Editing a Miniprotein Binder for a Putative FUR Family Ferric Uptake Regulator from Patulibacter

The target was a putative ferric uptake regulator of the FUR family, from Patulibacter.

Target sequence: MSGSATTDTGERWLRAASAALRRGGHRVGGAREAVLEELAGSGGCCSAAELELRLRRSPRPVGDATVYRTLNLLGELGLVQPFDPGDRVMRFELVLPGGGHHHHAVCERCGATTAFEDDGLEAAIARVAEQTGYRIDAHDLVLRGACPACAAREREVIPAAARHAGGEAGGGIGDR

Starting binder sequence: MIDIENINLRELIAMWRALFPMQRYMRRNRHHSPEARRLLDRAERLFIRILRDYNRRQARERQ

Co-folded model of the target and the binder:
Amino acid sequence: MSGSATTDTGERWLRAASAALRRGGHRVGGAREAVLEELAGSGGCCSAAELELRLRRSPRPVGDATVYRTLNLLGELGLVQPFDPGDRVMRFELVLPGGGHHHHAVCERCGATTAFEDDGLEAAIARVAEQTGYRIDAHDLVLRGACPACAAREREVIPAAARHAGGEAGGGIGDR
Amino acid sequence: MIDIENINLRELIAMWRALFPMQRYMRRNRHHSPEARRLLDRAERLFIRILRDYNRRQARERQ
């Protein structure tokens, strides 16, 4: 079970998504409700294949068409957005109404995705807009690299002596 | 021309995002055109099939 902040965010998203669907004249119950609940419990991001697998294990049967129709409706409403984390597997990010602008860091090793917000980054993008003279109506940014777990595993494969050159206490060692 | 059987992820995301304004417009104007509603429904079903086929192809290729 993730931390309470993640659980609270999922519950807030579920309420907002259900309300938005109802305002649009769509029923929220049965199979569609199951899809929303699985998305809300996803930790903020999942793939369609992952969603389908978890719903197959659910006591409420959900057909593939309902999964994708629900994702499409949520995308139309701005409550999910698709993105490419760089591994050709489409991910769906949950979008909370009134939420801040955020971006993703993606682990190219295991596919882990971390959302982040940074006012300094947004300011830098604004400076680029000024420098180029473009009116920037939108931007998408994805950072790619290795998550902490994968980076730690790579450190274990590379001998510590090879990485240790160049100091230890509070300073950089071997990573230059 | 886009090759639907070999569509890449960037193209698929672009197609999905392009449908949203059309879907919103048709929902706001549904009382004017039953034929447009039927066309939108057909387009949505086709797109969902493309999306599902893409995801299933990627799952097979990444085994």

All structures and effects on binding described here were computed, and none was measured in an experiment.

The first trial, F20I + Q23M + Q58M, was predicted to boost binding. On the binder's first helix, Ile20 kept phenylalanine's contacts with target Gly75 and Glu76 and added Asn72, while Met23 only grazed Glu76. On the second helix, Met58 settled against target Arg88, which glutamine had hardly reached. Binder Trp16 also traded contacts with target Leu71, Asn72 and Met90 for Gly75. No single edit could be credited, and all three were carried forward as the running best.

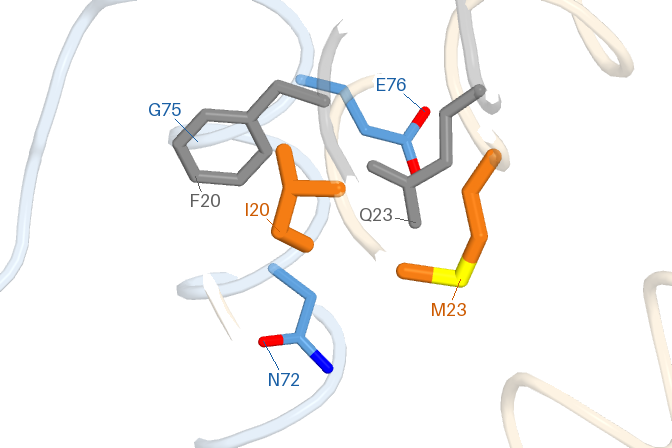
F20I and Q23M beside target Asn72, Gly75 and Glu76, with old side chains in gray, new ones in orange and target residues in blue. Here and below, any dashes link polar atoms that lie close in one sampled model; a bond that most other predictions lack is treated as absent in the text.

I20Y + R52F + M58D was predicted to diminish binding sharply. The model could not place the binder reliably, so the new contacts were unknown. A bulky tyrosine may have crowded target Asn72 and Gly75, or phenylalanine may have fitted poorly where binder Arg52 had met target Asp64 and Tyr68.

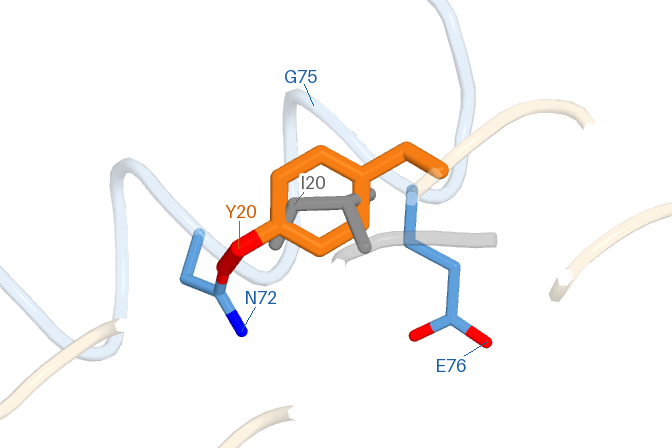
I20Y with target Asn72, Gly75 and Glu76.

With R52F + Y54N, predicted binding was far weaker, and again no trustworthy complex emerged. Binder Tyr54 had hydrogen-bonded to the backbone of target Arg88, a long reach for asparagine. Sharing R52F with the previous trial cast suspicion on that edit, but it was never tested alone.

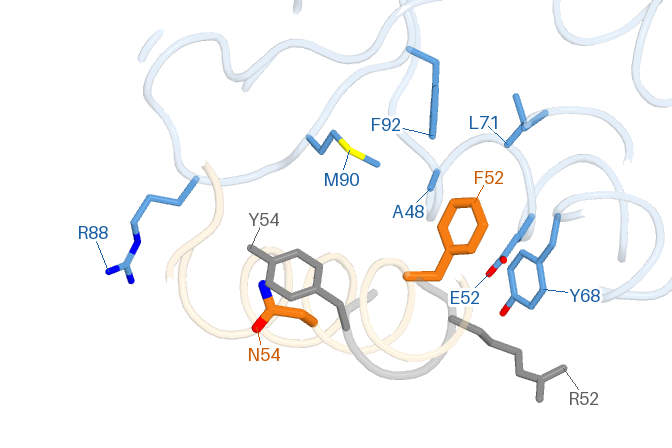
R52F and Y54N with target residues including Glu52, Tyr68, Arg88 and Met90.

I20L + R52N was predicted to be damaging. Binder Leu20, branched farther from the backbone than isoleucine, lost target Asn72. The short Asn52 retained target Tyr68 but not Asp64, and binder Arg56 lost its salt bridge to that same aspartate. Either thinned patch could have explained the decline.

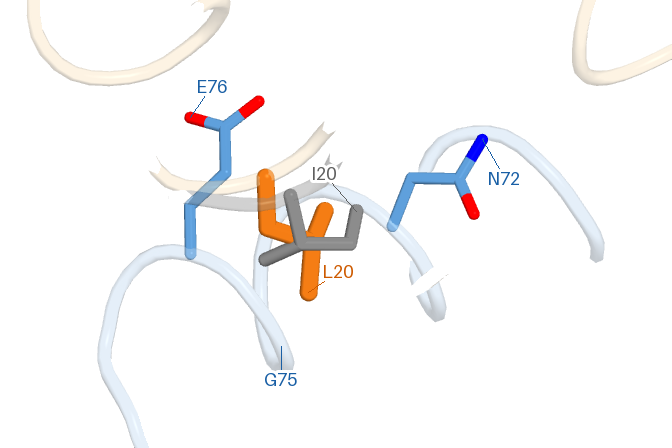
I20L with target Asn72, Gly75 and Glu76.

For I20L + M23K + R24N, predicted binding was much weaker. Binder Lys23 gained a salt bridge to target Glu76, but Leu20 again missed Asn72, and Asn24 gave up arginine's hold on Glu76, including a hydrogen bond to its backbone. The new charge pair, probably exposed to water, apparently could not offset those losses.

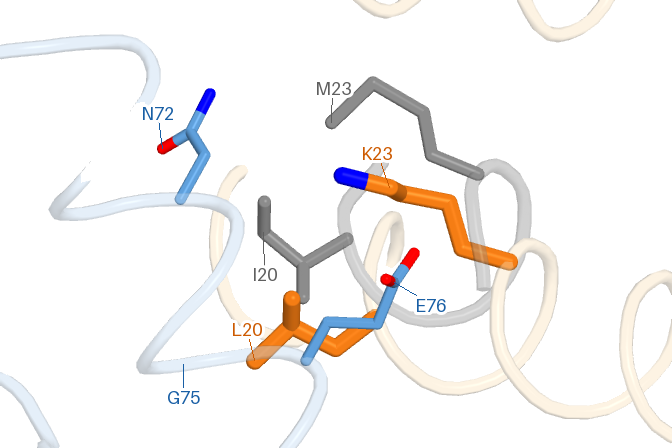
I20L and M23K with target Asn72, Gly75 and Glu76.

Y54F was predicted to be tolerated, with no clear gain, so the running best stood. Without its hydroxyl, the binder's ring lost the hydrogen bond to target Arg88 and only brushed that residue. This lone edit suggested that the bond contributed little, perhaps because water could replace it.

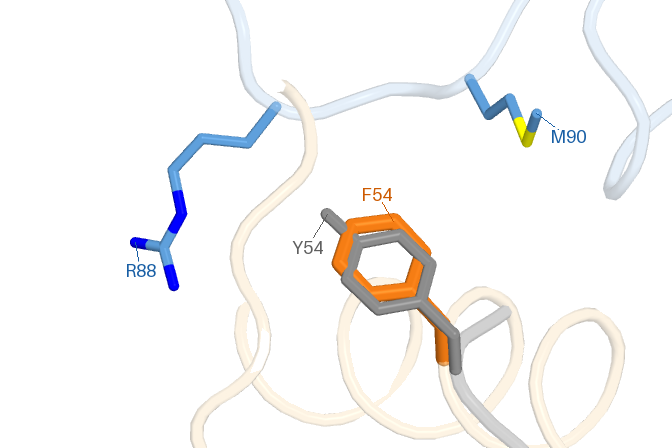
Y54F with target Arg88 and Met90.

L9I + I13L + R62F left predicted binding about the same and was not kept. Binder Ile9 met target Asp84, Arg88 and Met90 just as leucine had. Leu13 kept target Pro82 and exchanged Asp84 for Phe83 and Met90, while Phe62 lost arginine's contact with Val89. This target loop seemed to accept similarly sized hydrophobic side chains, although gains and losses could have cancelled.

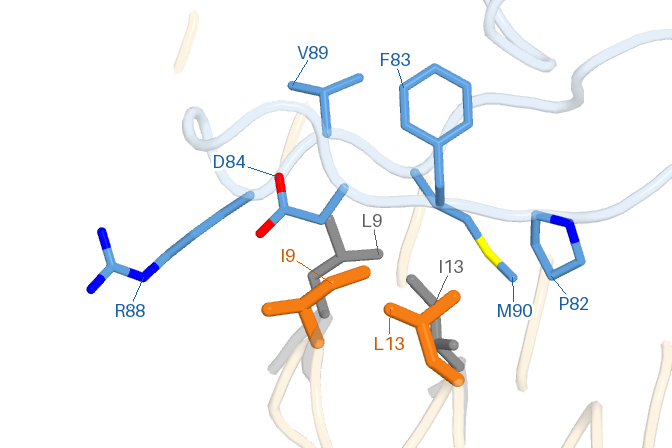
L9I and I13L against the target loop region from Pro82 to Met90.

L12F + R17K + Y54R was predicted to be severely damaging, and the binder's position became uncertain. Binder Leu12 had rested on target Met90, and Arg17 had only skimmed Pro82. The larger ring at 12 may have been hard to accommodate, or a positive charge at 54 may have been repelled by target Arg88.

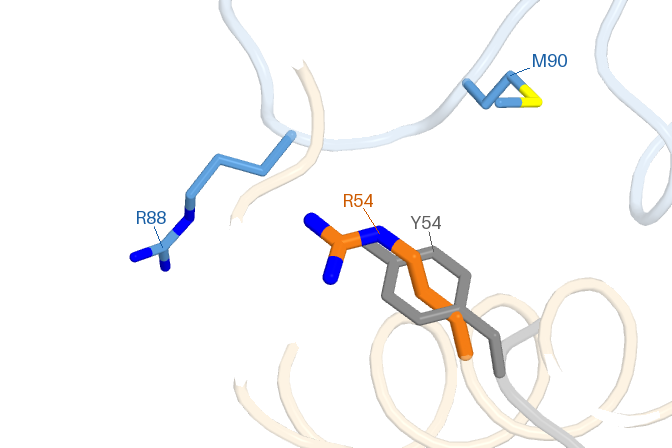
Y54R with target Arg88 and Met90.

Predicted binding was also far weaker with I13V + R27N + F47N. The smaller binder Val13 kept target Pro82 but lost Asp84, and Asn27 replaced a salt bridge to target Glu76 with a neutral hydrogen bond. Position 47 remained marginal to target Asn72, although removing its ring might have loosened the binder's own core.

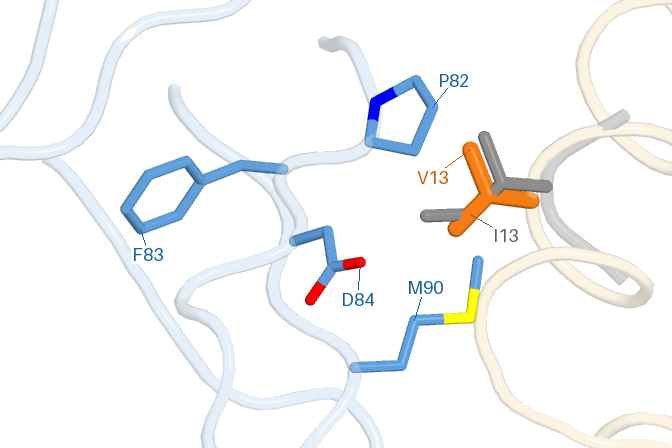
I13V with target Pro82, Phe83, Asp84 and Met90.

L12M + L51F was predicted to diminish binding. Binder Met12 still met target Met90, and Phe51 extended beyond Tyr68 and Met90 to Leu71, Asn72 and Phe92. However, binder Ile48 and Asn55 both lost their interactions with target Tyr68. The larger ring may have gained its reach by disturbing its neighbors, a reminder that broader contact need not mean better fit.

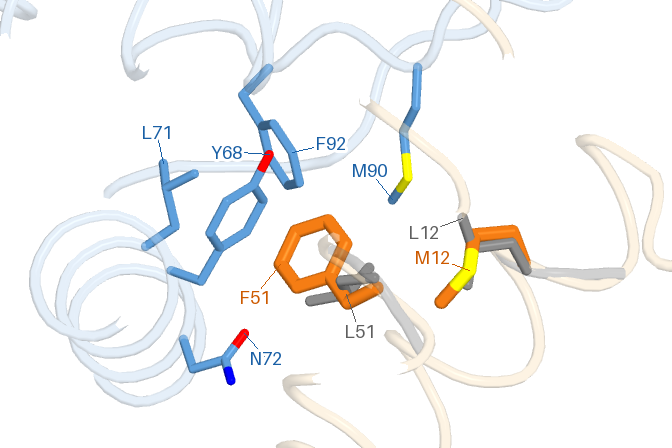
L51F and L12M with target Tyr68, Leu71, Asn72, Met90 and Phe92.

I13R + R17Y was predicted to diminish binding greatly and gave no dependable arrangement of the chains. Binder Ile13 had lain against target Pro82 and Asp84. Although arginine could in principle have paired with that aspartate, burying a charge in a largely nonpolar patch was plausibly costly. The effect of tyrosine at 17 could not be separated.

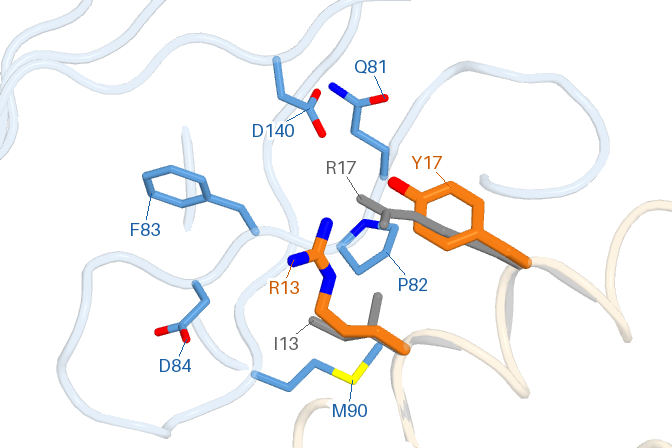
I13R and R17Y with target residues including Pro82, Asp84, Met90 and Asp140.

L12Y + R56M made predicted binding far weaker. Binder Tyr12 preserved the contact with target Met90, but uncharged Met56 forfeited arginine's salt bridges to target Glu52 and Asp64. Binder Arg52 also left Asp64. Losing hold of this acidic patch was the most visible explanation, though the bulkier residue at 12 might have contributed.

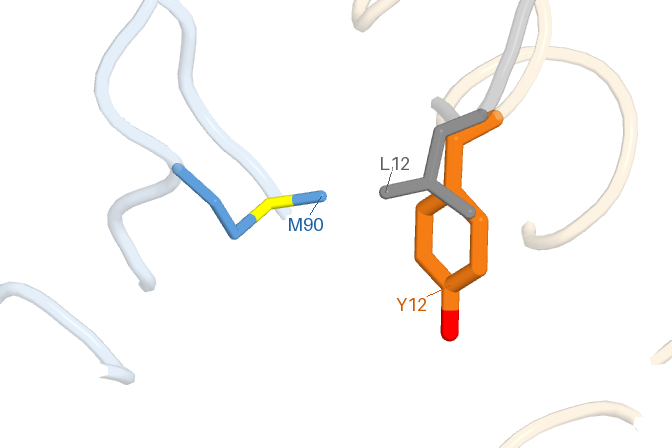
L12Y with target Met90.

I13F was predicted to be advantageous and became the running best. Binder Phe13 retained target Pro82 and Asp84 and added Phe83, Met90 and Phe92. Binder Tyr54 and Asn55 also gained contact with Met90, while Leu12 lost it. Here the gain belonged to one edit, and the ring probably filled a hydrophobic hollow that isoleucine had only partly occupied.

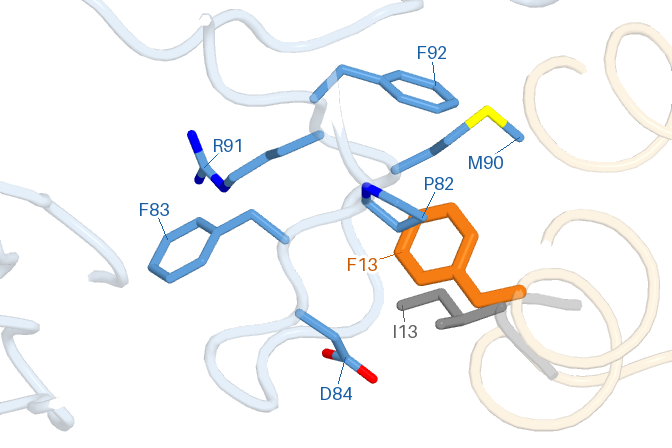
I13F with target residues including Pro82, Phe83, Met90 and Phe92.

R27N + E44D + E61L was predicted to be highly damaging, with no reliable placement of the binder. The edits removed the charges that had paired binder Arg27 with target Glu76 and binder Glu61 with target Arg88. Aspartate at 44 also preserved a negative charge where glutamate had sat uncomfortably near Glu76. The missing salt bridges were a plausible cause.

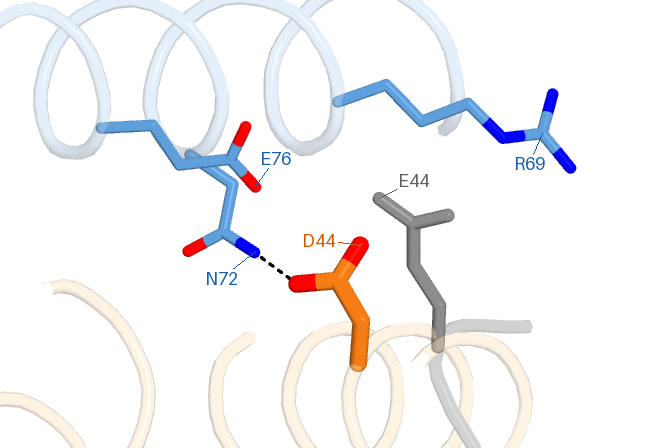
E44D with target Arg69, Asn72 and Glu76.

W16Y + N55D was predicted to diminish binding steeply, and the modeled complex was too uncertain to interpret. Binder Trp16 had hydrogen-bonded to target Asn72 while covering Gly75, Gln81, Pro82 and Phe92, a combination tyrosine might not reproduce. Binder Asn55 had bonded to target Tyr68, and aspartate there would have brought negative charge toward the target's acidic patch.

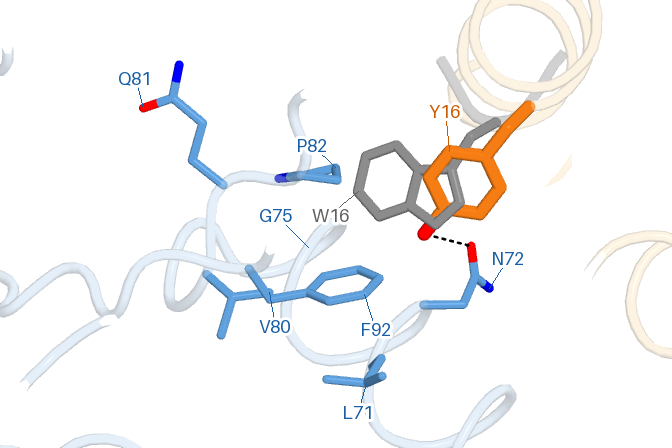
W16Y with target residues including Asn72, Gly75, Pro82 and Phe92.

With I48V, predicted binding was far weaker. Binder Ile48 had spanned Ala65, Tyr68 and Arg69 on the target helix, whereas valine reached only Tyr68. Elsewhere, despite some new contacts, binder Phe13 lost target Phe92, and Tyr54 and Asn55 lost Met90. Removing just one carbon thus seemed to change how the whole binder sat.

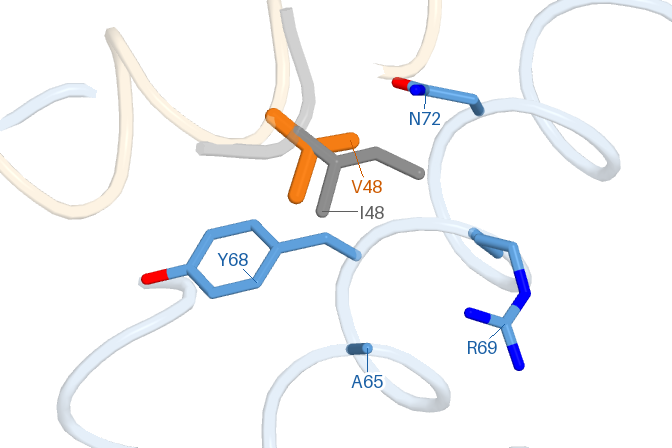
I48V with target Ala65, Tyr68, Arg69 and Asn72.

P21A + R52I was predicted to boost binding, and both edits entered the running best. Binder Ile52 kept arginine's contacts with target Asp64 and Tyr68, suggesting that a well-shaped hydrocarbon could serve without a charge. Position 21 made no lasting target contact before or after, but replacing proline may have regularized the first helix. Along that helix, Trp16 gained target Val80, Met23 gained Asn72 and Arg24 bonded to the Gly75 backbone, while Ile20 lost Glu76. Neither edit was tested alone.

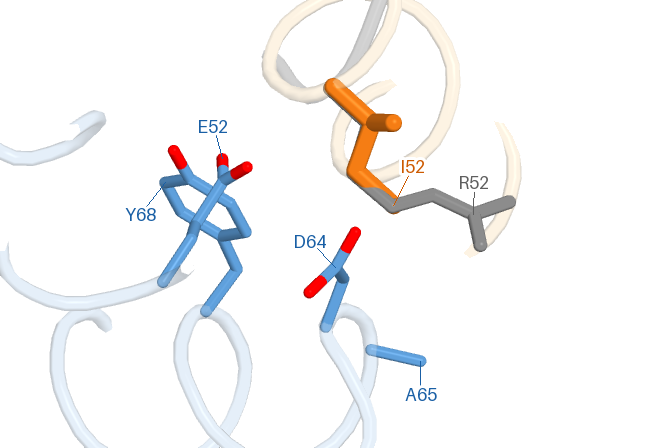
R52I with target Glu52, Asp64, Ala65 and Tyr68.

L9F + I52L gave weaker predicted binding. Binder Phe9 added target Val89, but Leu52 lost Asp64. Binder Phe13, Trp16 and Tyr54 also parted from target Phe92, Val80 and Met90, respectively. Either the added bulk or the altered branching could have shifted the binder.

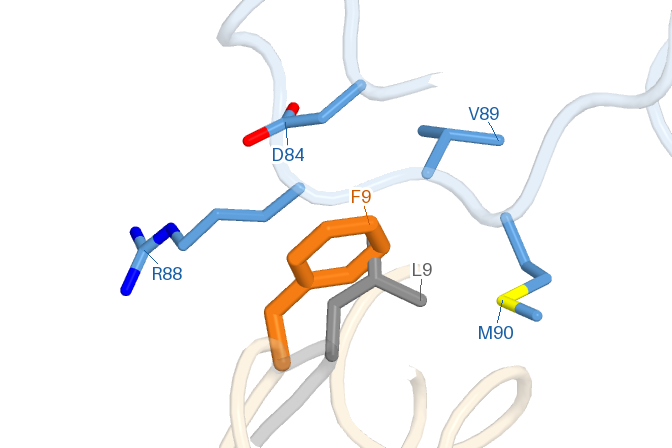
L9F with target Asp84, Arg88, Val89 and Met90.

N8T + R45D was predicted to be tolerated but brought no clear benefit, and it was not kept. Binder position 8, in a loop, stayed clear of the target. Asp45 formed a salt bridge to target Arg69 where arginine had made no steady contact, but solvent exposure may have limited its value.

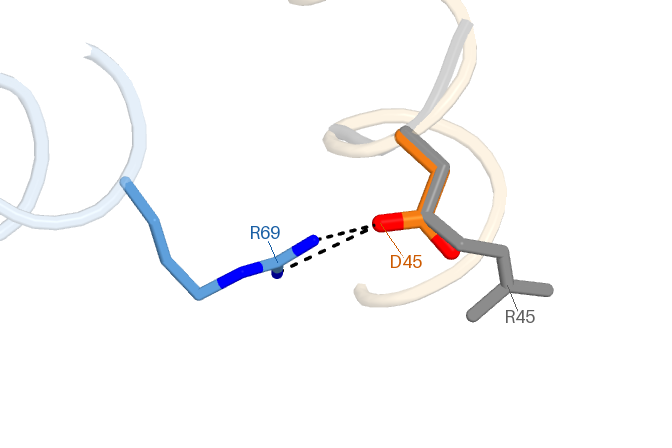
R45D with target Arg69.

The overall best design carried I13F + F20I + P21A + Q23M + R52I + Q58M. Its interface was modeled with confidence, and its predicted binding was far stronger than that of the starting design.

Final binder sequence: MIDIENINLRELFAMWRALIAMMRYMRRNRHHSPEARRLLDRAERLFIRILIDYNRRMARERQ

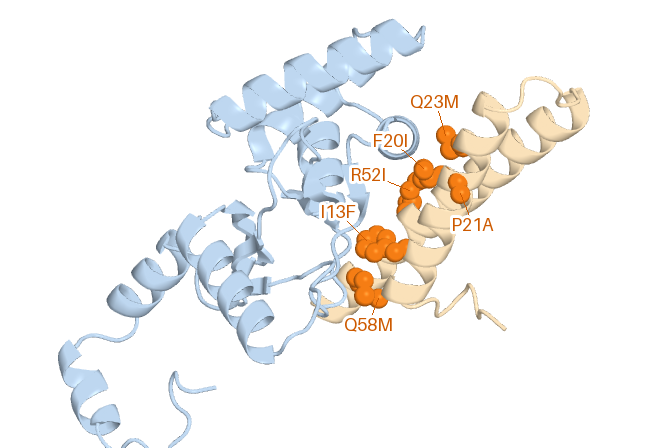
The final complex, with the target in pale blue, the binder in pale orange and side chains that differ from the start as orange spheres.

The predictions favored a closely fitted hydrophobic center. On the binder's first helix, that meant phenylalanine at 13 against target Pro82, Met90 and Phe92, supported by leucines at 9 and 12, tryptophan at 16 and isoleucine at 20. On the second, it meant Ile48, Leu51 and Ile52 around target Tyr68, with Asn55 bonding to it. Around this center, the favored design kept Arg24 and Arg27 at target Glu76, Arg56 at target Asp64, and Met58 and Glu61 at target Arg88. Tyr54's hydroxyl appeared dispensable.

The clearest thing to avoid was shortening binder Ile48. Less certainly, because edits came in groups, the predictions disfavored arginine or valine at 13, replacing Trp16, aromatic rings at 9, 12, 51 or 52, and removing the arginines that faced the target's acidic residues. An added salt bridge or a larger side chain was no assurance of stronger predicted binding, particularly when neighboring contacts were lost.